The target is a DUF4354 family protein from Enterobacteriaceae.

Target sequence: MIIQAIPSSEETVVVEGKPMYEKTFKVVVYSKAKEPIELTGYVGCYKAFDEKGKEFDGRMVQADLLGTLKEGAKEGEISFVSDDESIYNAKFVKWSKDCPKLAKHPQ

Starting nanobody, numbered sequentially along the chain: QVQLQESGGGLVQAGGSLRLSCAASGSKFVPDGMGWYRQAPGKQRELVAVIEFGRTDYADSVKGRFTISRDNAKNTVYLQMDSLRPEDTAVYYCNAYYVGSVRIEYWGQGTQVTVSS

A model of the two together, with the target as the first chain:
């Protein structure tokens, strides 16, 4: 599986009244494998990273980049939002199995 | 700028069923998670059901009676409520959020569910 990501914008956004930093990528995900790859949130997650290996979570993903991937490609946008301006140094996107656990827990 | 619109609330007799829907609009991005909270008069808002990337969890008081599901293509979450009881009477709120270093979260206006005996 190959992920190509091209930076498309860097913006300041407001989240809950606080200024945050948003970096958006145009992403293409390719596979030549006949066996399906599951790009679903309980299998993994997209992460951004810089040339030094610093990783960024906090992403928003278009639906076309999720789901089952067989021989072919998926295309869409991914945005990463952080309180750390160093997110603008991110140049790459990867699929990772090391993802946040369920964030909300009913009692 | 995600906007959440709930529907499907109403008046139902105890033992009956309702299906709540919540459509997300205003963003091309899929929320990482969506959920349903409820608030009865004089009580604190409580998380009833959540679906995050297809994993689900429920409050103990509704397990086996309520089922959460979502349609990612429509950015819509559903709450199927069966075997309703008078204590399920509340305003039900839809929630959508993104997981990570920055918590981005959105709320609907709520829909009333009233269960009569």
């Amino acid at each position: 599986m190959i992920i190509q990501a091209i930076p498309s914008s860097e913006e300041t956004v407001v989240v809950e009244g606080k200024p945050m930093y948003e970096k958006t990528f145009k992403v293409v995900v390719y596979s030549k494998a006949k066996e399906p790859i599951e790009l679903t949130g309980y299998v993994g997650c997209y992460k951004a990273f810089d040339e030094k290996g610093k990783e960024f979570d906090g992403r928003m993903v278009q639906a076309d980049l999720l789901g089952t991937l067989k021989e072919g490609a998926k295309e869409g946008e991914i945005s990463f939002v952080s309180d750390d301006e160093s997110i603008y140094n991110a140049k790459f996107v990867k699929w990772s199995k090391d993802c946040p656990k369920l964030a909300k827990h009913p009692q | 700028q995600v906007q959440l619109q709930e529907s499907g609330g109403g008046l139902v007799q105890a033992g009956g069923s309702l299906r709540l829907s919540c459509a997300a609009s205003g963003s091309k991005f899929v929320p990482d998670g969506m959920g349903w909270y409820r608030q009865a008069p004089g009580k604190q808002r409580e998380l009833v059901a959540v679906i995050e990337f297809g994993r689900t969890d429920y409050a103990d008081s509704v397990k086996g009676r309520f089922t959460i599901s979502r349609d990612n293509a429509k950015n819509t979450v559903y709450l199927q409520m069966d075997s309703l009881r008078p204590e399920d009477t509340a305003v039900y709120y839809c929630n959508a959020y993104y997981v990570g270093s920055v918590r981005i979260e959105y709320w609907g206006q709520g829909t009333q569910v009233t269960v009569s005996s």

All structures and binding changes described here are computational predictions, and none is confirmed by measurement.

What does Y97D do in the nanobody's CDR3?

Prediction: modelled binding is essentially unchanged. Tyrosine rests against target K104, while aspartate forms a salt bridge with it, apparently an even trade. The starting design remains the parent, the best design so far and the one to which new mutations are made.

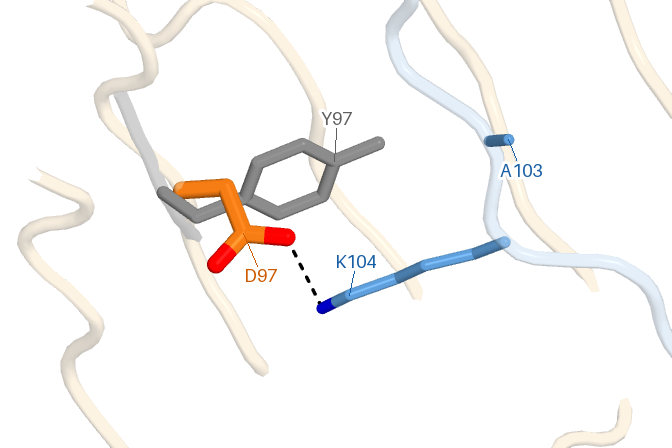
Y97D beside target A103 and K104, with the old side chain in gray, the new in orange and target residues in blue. Throughout, dashed lines are the polar contacts of just the one model drawn; the discussion ignores those that don't recur across predictions.

How does D32F/F53Y/Y98F fare, with a mutation in each CDR?

Prediction: the modelled interaction gets weaker. Binder D32 lies against target R59, but phenylalanine lacks its complementary charge and finds no stable partner. Position 53, which touches target G41, Y42 and R59, keeps only G41, while position 98 stays on target M60. Losing contact with R59 may be the cost, though no mutation is isolated.

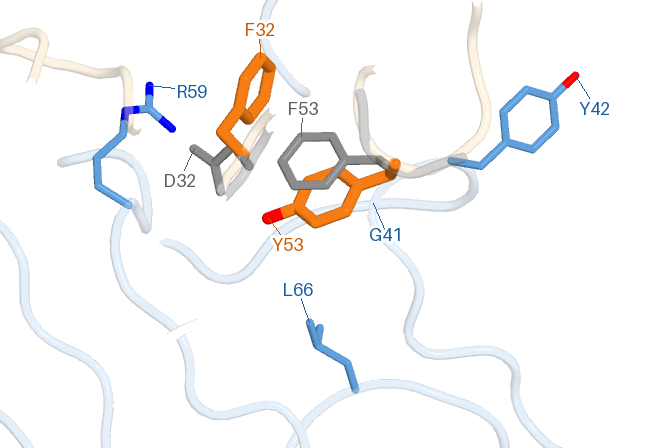
F53Y and D32F with target G41, Y42, R59 and L66.

What about V30P in CDR1 with S101D/V102I/E105P in CDR3?

Prediction: this variant is far less likely to bind, by the model, which cannot place it reliably. In the parent, binder V30 makes a backbone hydrogen bond with target V61, and binder E105 pairs with target K104. Proline has neither a backbone NH nor a charge, so it could disrupt both, although the other mutations may contribute.

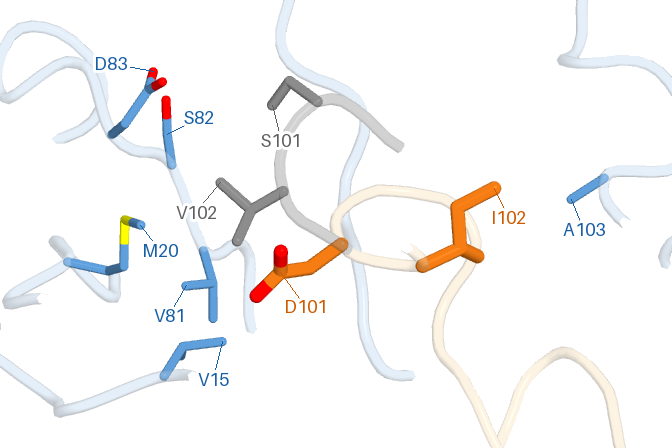
V102I and S101D laid onto the parent's pose, near target M20, V81, S82 and D83.

Does it matter if CDR2 trades a ring for a flexible chain, with F53M?

Prediction: the mutation is predicted to weaken binding. Methionine still reaches target G41 and R59 but loses Y42, and binder V50 and D57 part from target P106. An aromatic ring probably suits the surface around the target's tyrosine better.

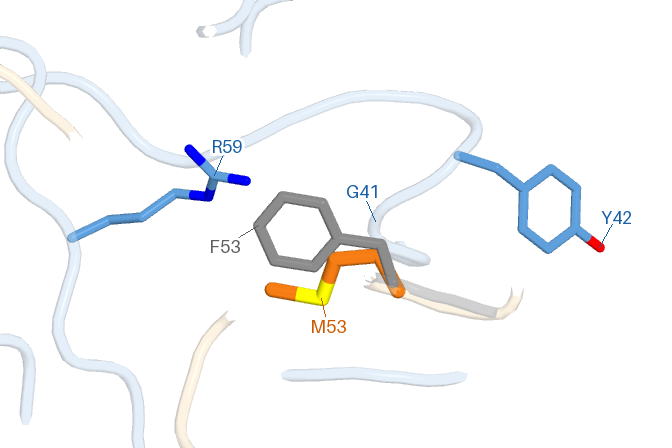
F53M with target G41, Y42 and R59.

What follows from K28H/D32A in CDR1 and Y97W/V99A in CDR3?

Prediction: the result is a poorer predicted binder. At binder position 28, a salt bridge with target E77 becomes a hydrogen bond, and alanine at 32 lets go of target R59. Tryptophan at 97 shifts from target K104 to H105, while alanine at 99 exchanges contact with target P100 for a backbone hydrogen bond to R59. The new contacts seem not to repay the loosened hold on charged target residues.

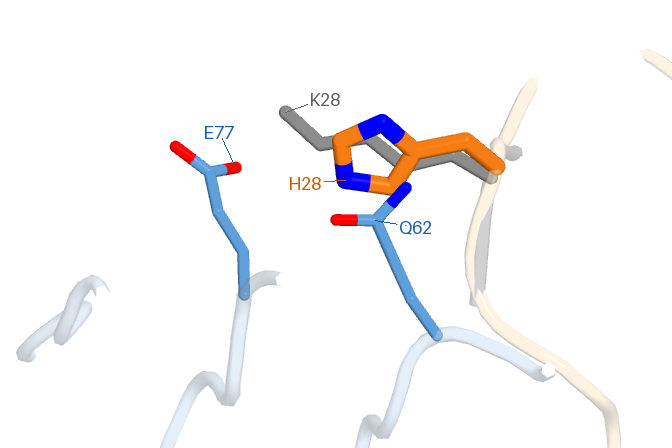
K28H with target Q62 and E77.

How does CDR3 respond to Y97E/V102N/I104F?

Prediction: the modelled interaction weakens. Glutamate at 97 only grazes target L102 and A103, without the K104 salt bridge that aspartate makes. Binder V102 sits against target M20, V81, S82 and D83; asparagine keeps M20 and hydrogen-bonds to the D83 backbone but loses the rest. Phenylalanine at 104 adds target M20 to V15 and V81, so the cost may lie at 97 or 102.

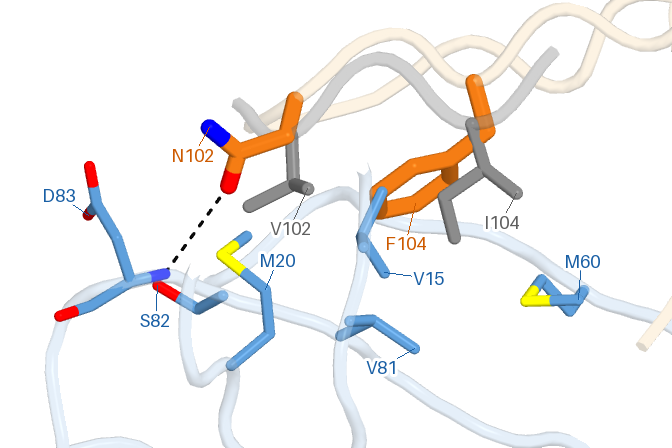
V102N and I104F with target V15, M20, V81, S82 and D83.

What happens with V50W/E52I/R55Y in CDR2 and S101W in CDR3?

Prediction: the set is predicted to diminish binding. Tryptophan at 50 moves from target P106 to A103, K104 and H105, and tryptophan at 101 gains a hold on target S82 and D83. However, isoleucine at 52 cannot keep glutamate's hydrogen bond to the target A103 backbone, and position 55 leaves target Y42. Framework residues Y37 and L47 also lose target contacts, suggesting that the added bulk displaces existing interactions.

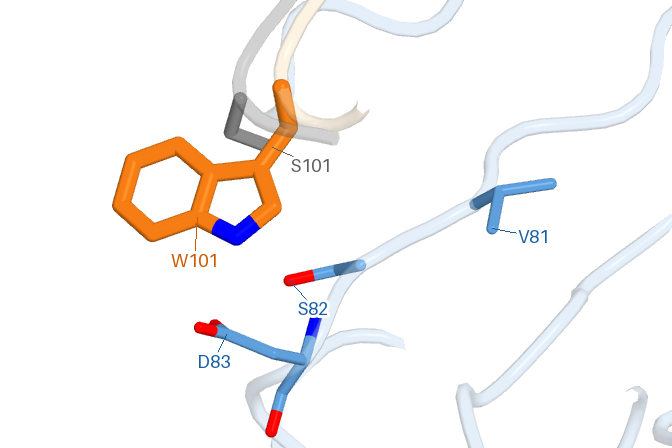
S101W with target V81, S82 and D83.

Where does K28F/F53D/S101G lead, changing all three CDRs?

Prediction: it gives a much poorer predicted binder, with no dependable placement on the target. The mutations remove the binder lysine that pairs with target E77 and the ring that lies against target G41, Y42 and R59. Either loss could matter, and glycine may also loosen CDR3.

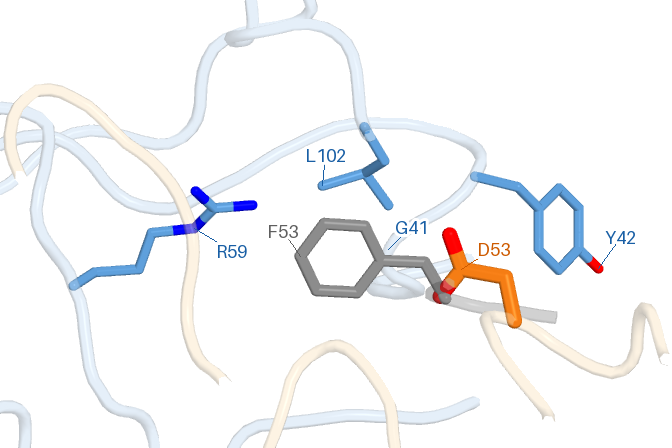
F53D with target G41, Y42, R59 and L102.

What is the effect of F29H in CDR1 with V99I/G100L in CDR3?

Prediction: the modelled interaction gets far weaker, and the binder's position becomes uncertain. Binder F29 spans target M60 to Q62 and E77 to S79, a broad patch that a smaller, more polar histidine may cover poorly. Leucine could also crowd the site where binder G100 skims target D57 and G58. These possibilities cannot be separated here.

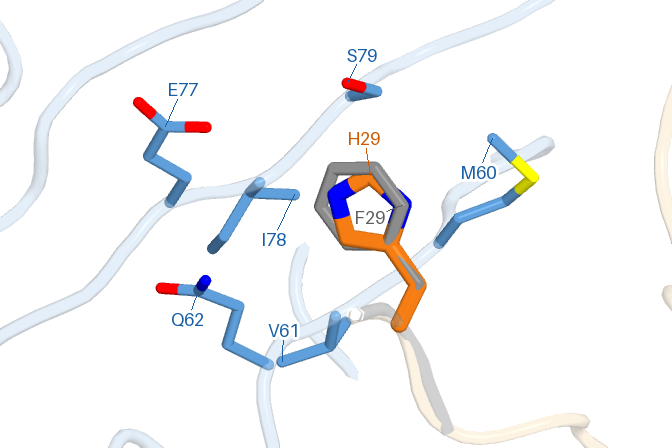
F29H with target M60, V61, Q62, E77, I78 and S79.

How much does V102M change, on its own in CDR3?

Prediction: the variant is less likely to bind, by the model. Methionine retains target M20, V81 and S82 but loses D83. Both side chains are hydrophobic, so the site appears to care about shape, preferring compact valine to a long, flexible chain.

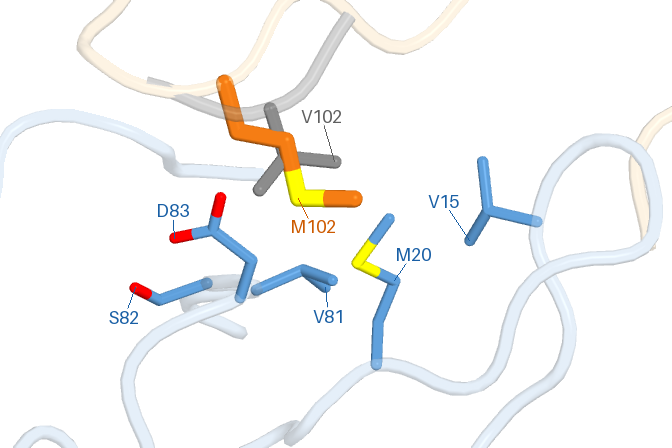
V102M with target V15, M20, V81, S82 and D83.

What comes of F53Y in CDR2 together with Y97D/V99I/S101D in CDR3?

Prediction: the combination is predicted to boost binding, and it becomes the parent. Aspartate at 97 forms its salt bridge with target K104 and touches L102, while isoleucine at 99 extends from target P100 to L102. Position 101, previously marginal, now meets target F56 and S82 and hydrogen-bonds to the backbone of target D57, despite that residue's like charge. Tyrosine at 53 holds target G41 and Y42 but not R59.

Each of these mutations also appears in an earlier trial that brings no gain, so context evidently matters. The fuller CDR3 contact is a plausible cause, though no single mutation can take the credit.

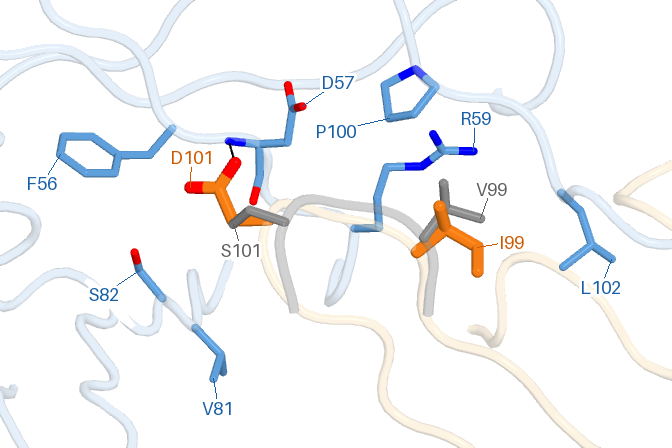
S101D and V99I with target F56, D57, S82, P100 and L102.

How does this parent take K28L/E52D/G100R/V102F, spread across its CDRs?

Prediction: the variant is much less likely to bind, by the model, and settles into no trustworthy pose. Leucine at 28 cannot form the salt bridge with target E77, and the shorter acid at 52 may fall short of the target L102 backbone. Large side chains also replace binder G100, near target R59, and the compact V102. Any of these could be responsible.

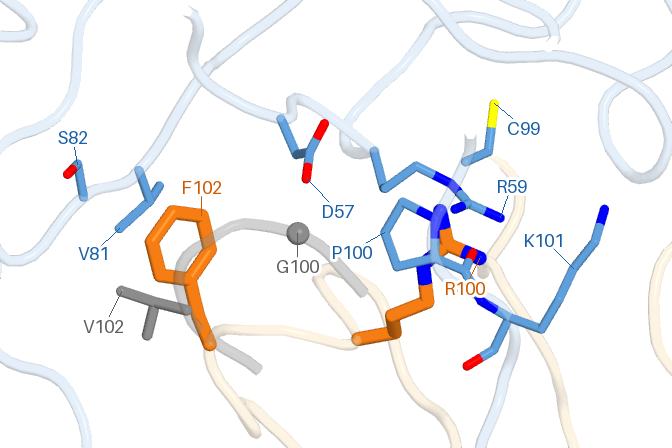
V102F and G100R laid onto the parent's pose, near target D57, R59, V81, S82 and P100.

What do Y53D in CDR2 and D101G/V102Y in CDR3 bring?

Prediction: they are predicted to weaken binding sharply. Aspartate at 53 hydrogen-bonds to the target G41 backbone and still touches Y42, but offers no ring. Glycine at 101 keeps a hydrogen bond with target D57 while losing F56 and S82, and tyrosine at 102 loses target V81. The surviving polar contacts seem unable to replace the lost packing.

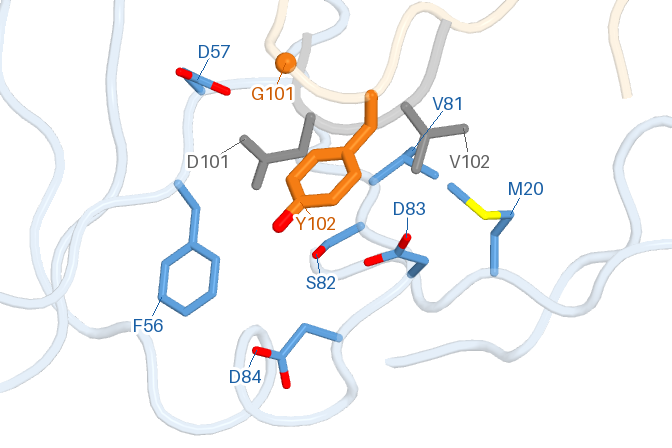
V102Y and D101G with target M20, F56, D57, V81, S82 and D83.

What about F29Y/P31F in CDR1, along with R103D in CDR3?

Prediction: the modelled interaction gets stronger, and these mutations are carried forward. Tyrosine at 29 preserves the contacts with target M60, V61, Q62, E77 and S79. Position 31 has no lasting contact before or after, though neighbouring binder V30 now reaches target L66. Binder R103 lies near the like-charged target K104, whereas aspartate merely brushes target V15. Relief of that repulsion may help, but its effect is not separated from the CDR1 changes.

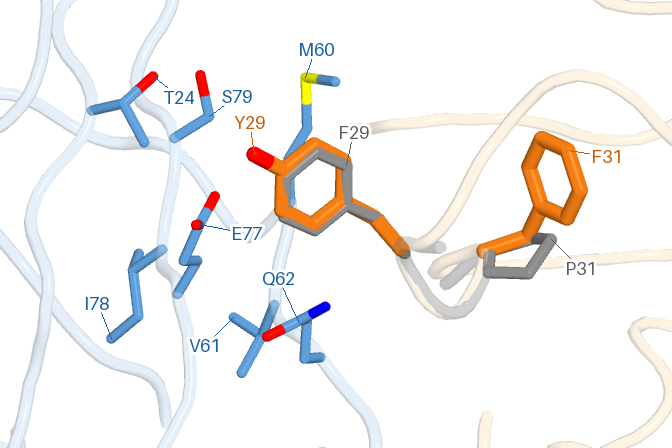
F29Y and P31F with target M60, V61, Q62, E77 and S79.

What happens when charges are rearranged across the CDRs by D32G/Y53E/V102K?

Prediction: the outcome is a far poorer predicted binder. Glycine at 32 gives up a salt bridge with target R59, and glutamate at 53 forms one instead. Lysine at 102 pairs with target D83 but abandons V81 and S82, while binder D101 loses its contacts with target F56 and D57. New salt bridges apparently do not compensate for the disturbed CDR3 fit.

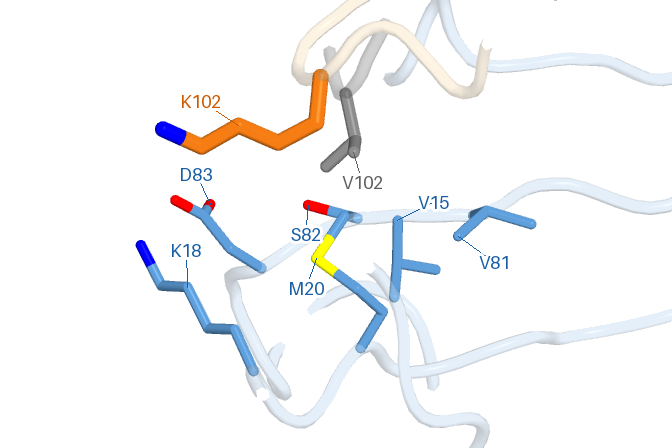
V102K with target M20, V81, S82 and D83.

What does a ring do at CDR3 position 100, through G100Y?

Prediction: this single mutation is predicted to diminish binding greatly. Glycine hardly meets the target, whereas tyrosine lies against target G58, M60 and V81. Elsewhere, though, binder D32 and E52 lose interactions with target R59, and binder L47 leaves target K104. The loop may need glycine's small size or backbone freedom, which would also fit the losses in variants carrying leucine or arginine here.

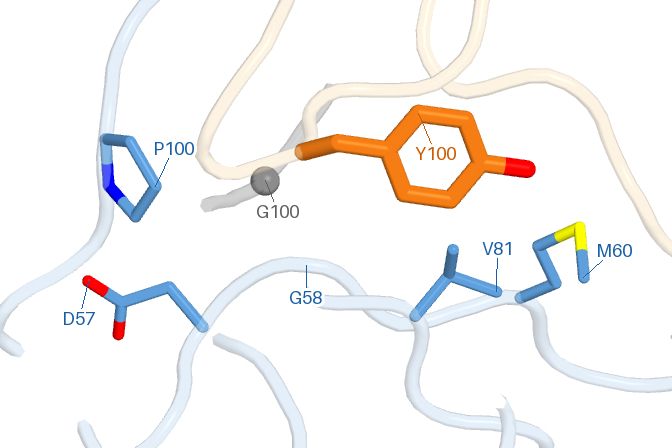
G100Y with target D57, G58, M60, V81 and P100.

And what does G54I do, replacing a glycine in CDR2?

Prediction: it is predicted to strengthen binding, and the variant becomes the parent. Glycine only skims target Y42, while isoleucine settles against both T40 and Y42. Binder E52 gains contact with target Y42 and K101, though it loses its salt bridge with R59, and binder I99 adds a backbone hydrogen bond to target R59. There seems to be room here for a hydrophobic side chain to cover unused surface.

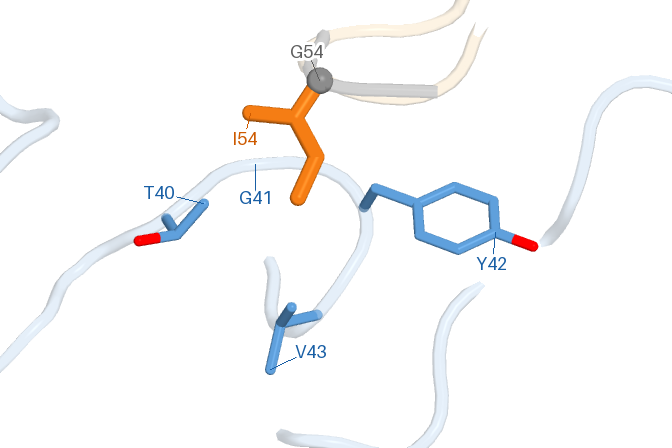
G54I with target T40, G41, Y42 and V43.

How does D103W play out in CDR3?

Prediction: the modelled interaction becomes much weaker. Aspartate has only a glancing contact with target V15, and tryptophan has no steady partner, so local contacts do not explain the drop. Binder L47 and V50 both lose target P106, which hints at a wider shift in how the nanobody sits.

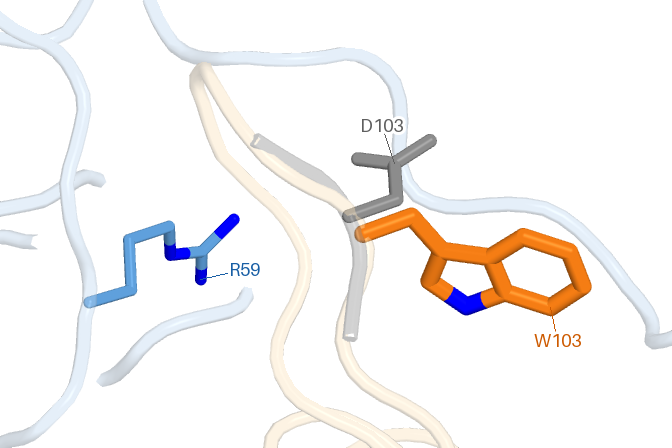
D103W with target R59.

What is the result of Y29Q/V50I/I54L/N95A, across the three CDRs?

Prediction: the variant is far less likely to bind, by the model, which finds no reliable arrangement for the complex. Glutamine removes the ring spanning the target's M60 and E77 segments, and alanine cannot keep the hydrogen bond from binder N95 to target K104. These look more disruptive than the conservative swaps beside target P106 and Y42, but that is an inference.

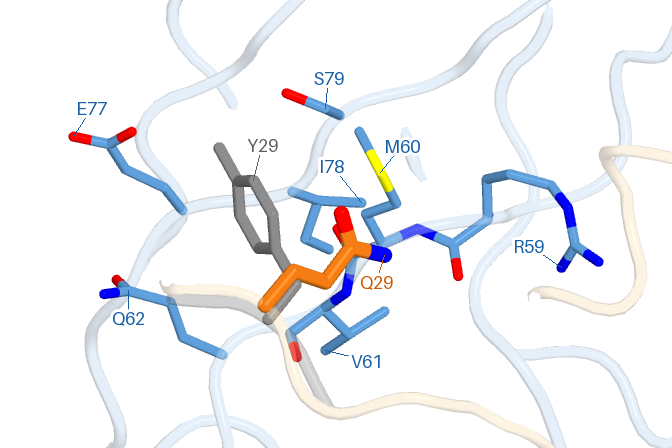
Y29Q laid onto the parent's pose, near target M60, V61, Q62, E77 and S79.

The best design overall carries F29Y/P31F/F53Y/G54I/Y97D/V99I/S101D/R103D. It is a far better predicted binder than the start, with a confidently modelled interface.

Final sequence: QVQLQESGGGLVQAGGSLRLSCAASGSKYVFDGMGWYRQAPGKQRELVAVIEYIRTDYADSVKGRFTISRDNAKNTVYLQMDSLRPEDTAVYYCNADYIGDVDIEYWGQGTQVTVSS

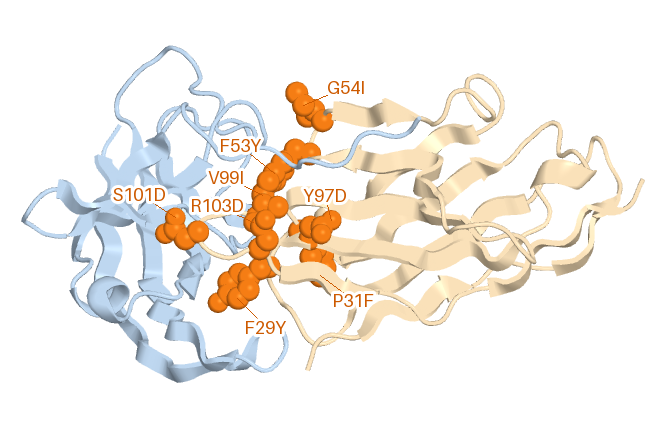
The final complex, with the target in pale blue, the binder in pale orange and side chains that differ from the start as orange spheres.

So what does this target want from a binder? In CDR1, the predictions favor phenylalanine or tyrosine at 29 across the target's M60 and E77 segments, with binder V30 bonded to the target V61 backbone. They also favor keeping binder K28 and D32 opposite target E77 and R59. In CDR2, they favor glutamate at 52 for its bond to the target backbone, and a ring at 53 with isoleucine at 54 around target Y42. Binder L47 and V50 support these against target P106.

In CDR3, the favored pattern surrounds target K104 with binder N95, D97 and E105, and places isoleucine at 99 by target P100 and L102. It has aspartate at 101 and 103, and hydrophobic V102 and I104 on the target's V15, M20 and V81 patch. Many of these preferences rest on combined mutations. The single mutations argue most directly for isoleucine at 54, and against methionine at 53 or 102 and bulky rings at 100 or 103. Throughout, the predictions favor added contact only where the surrounding fit largely survives.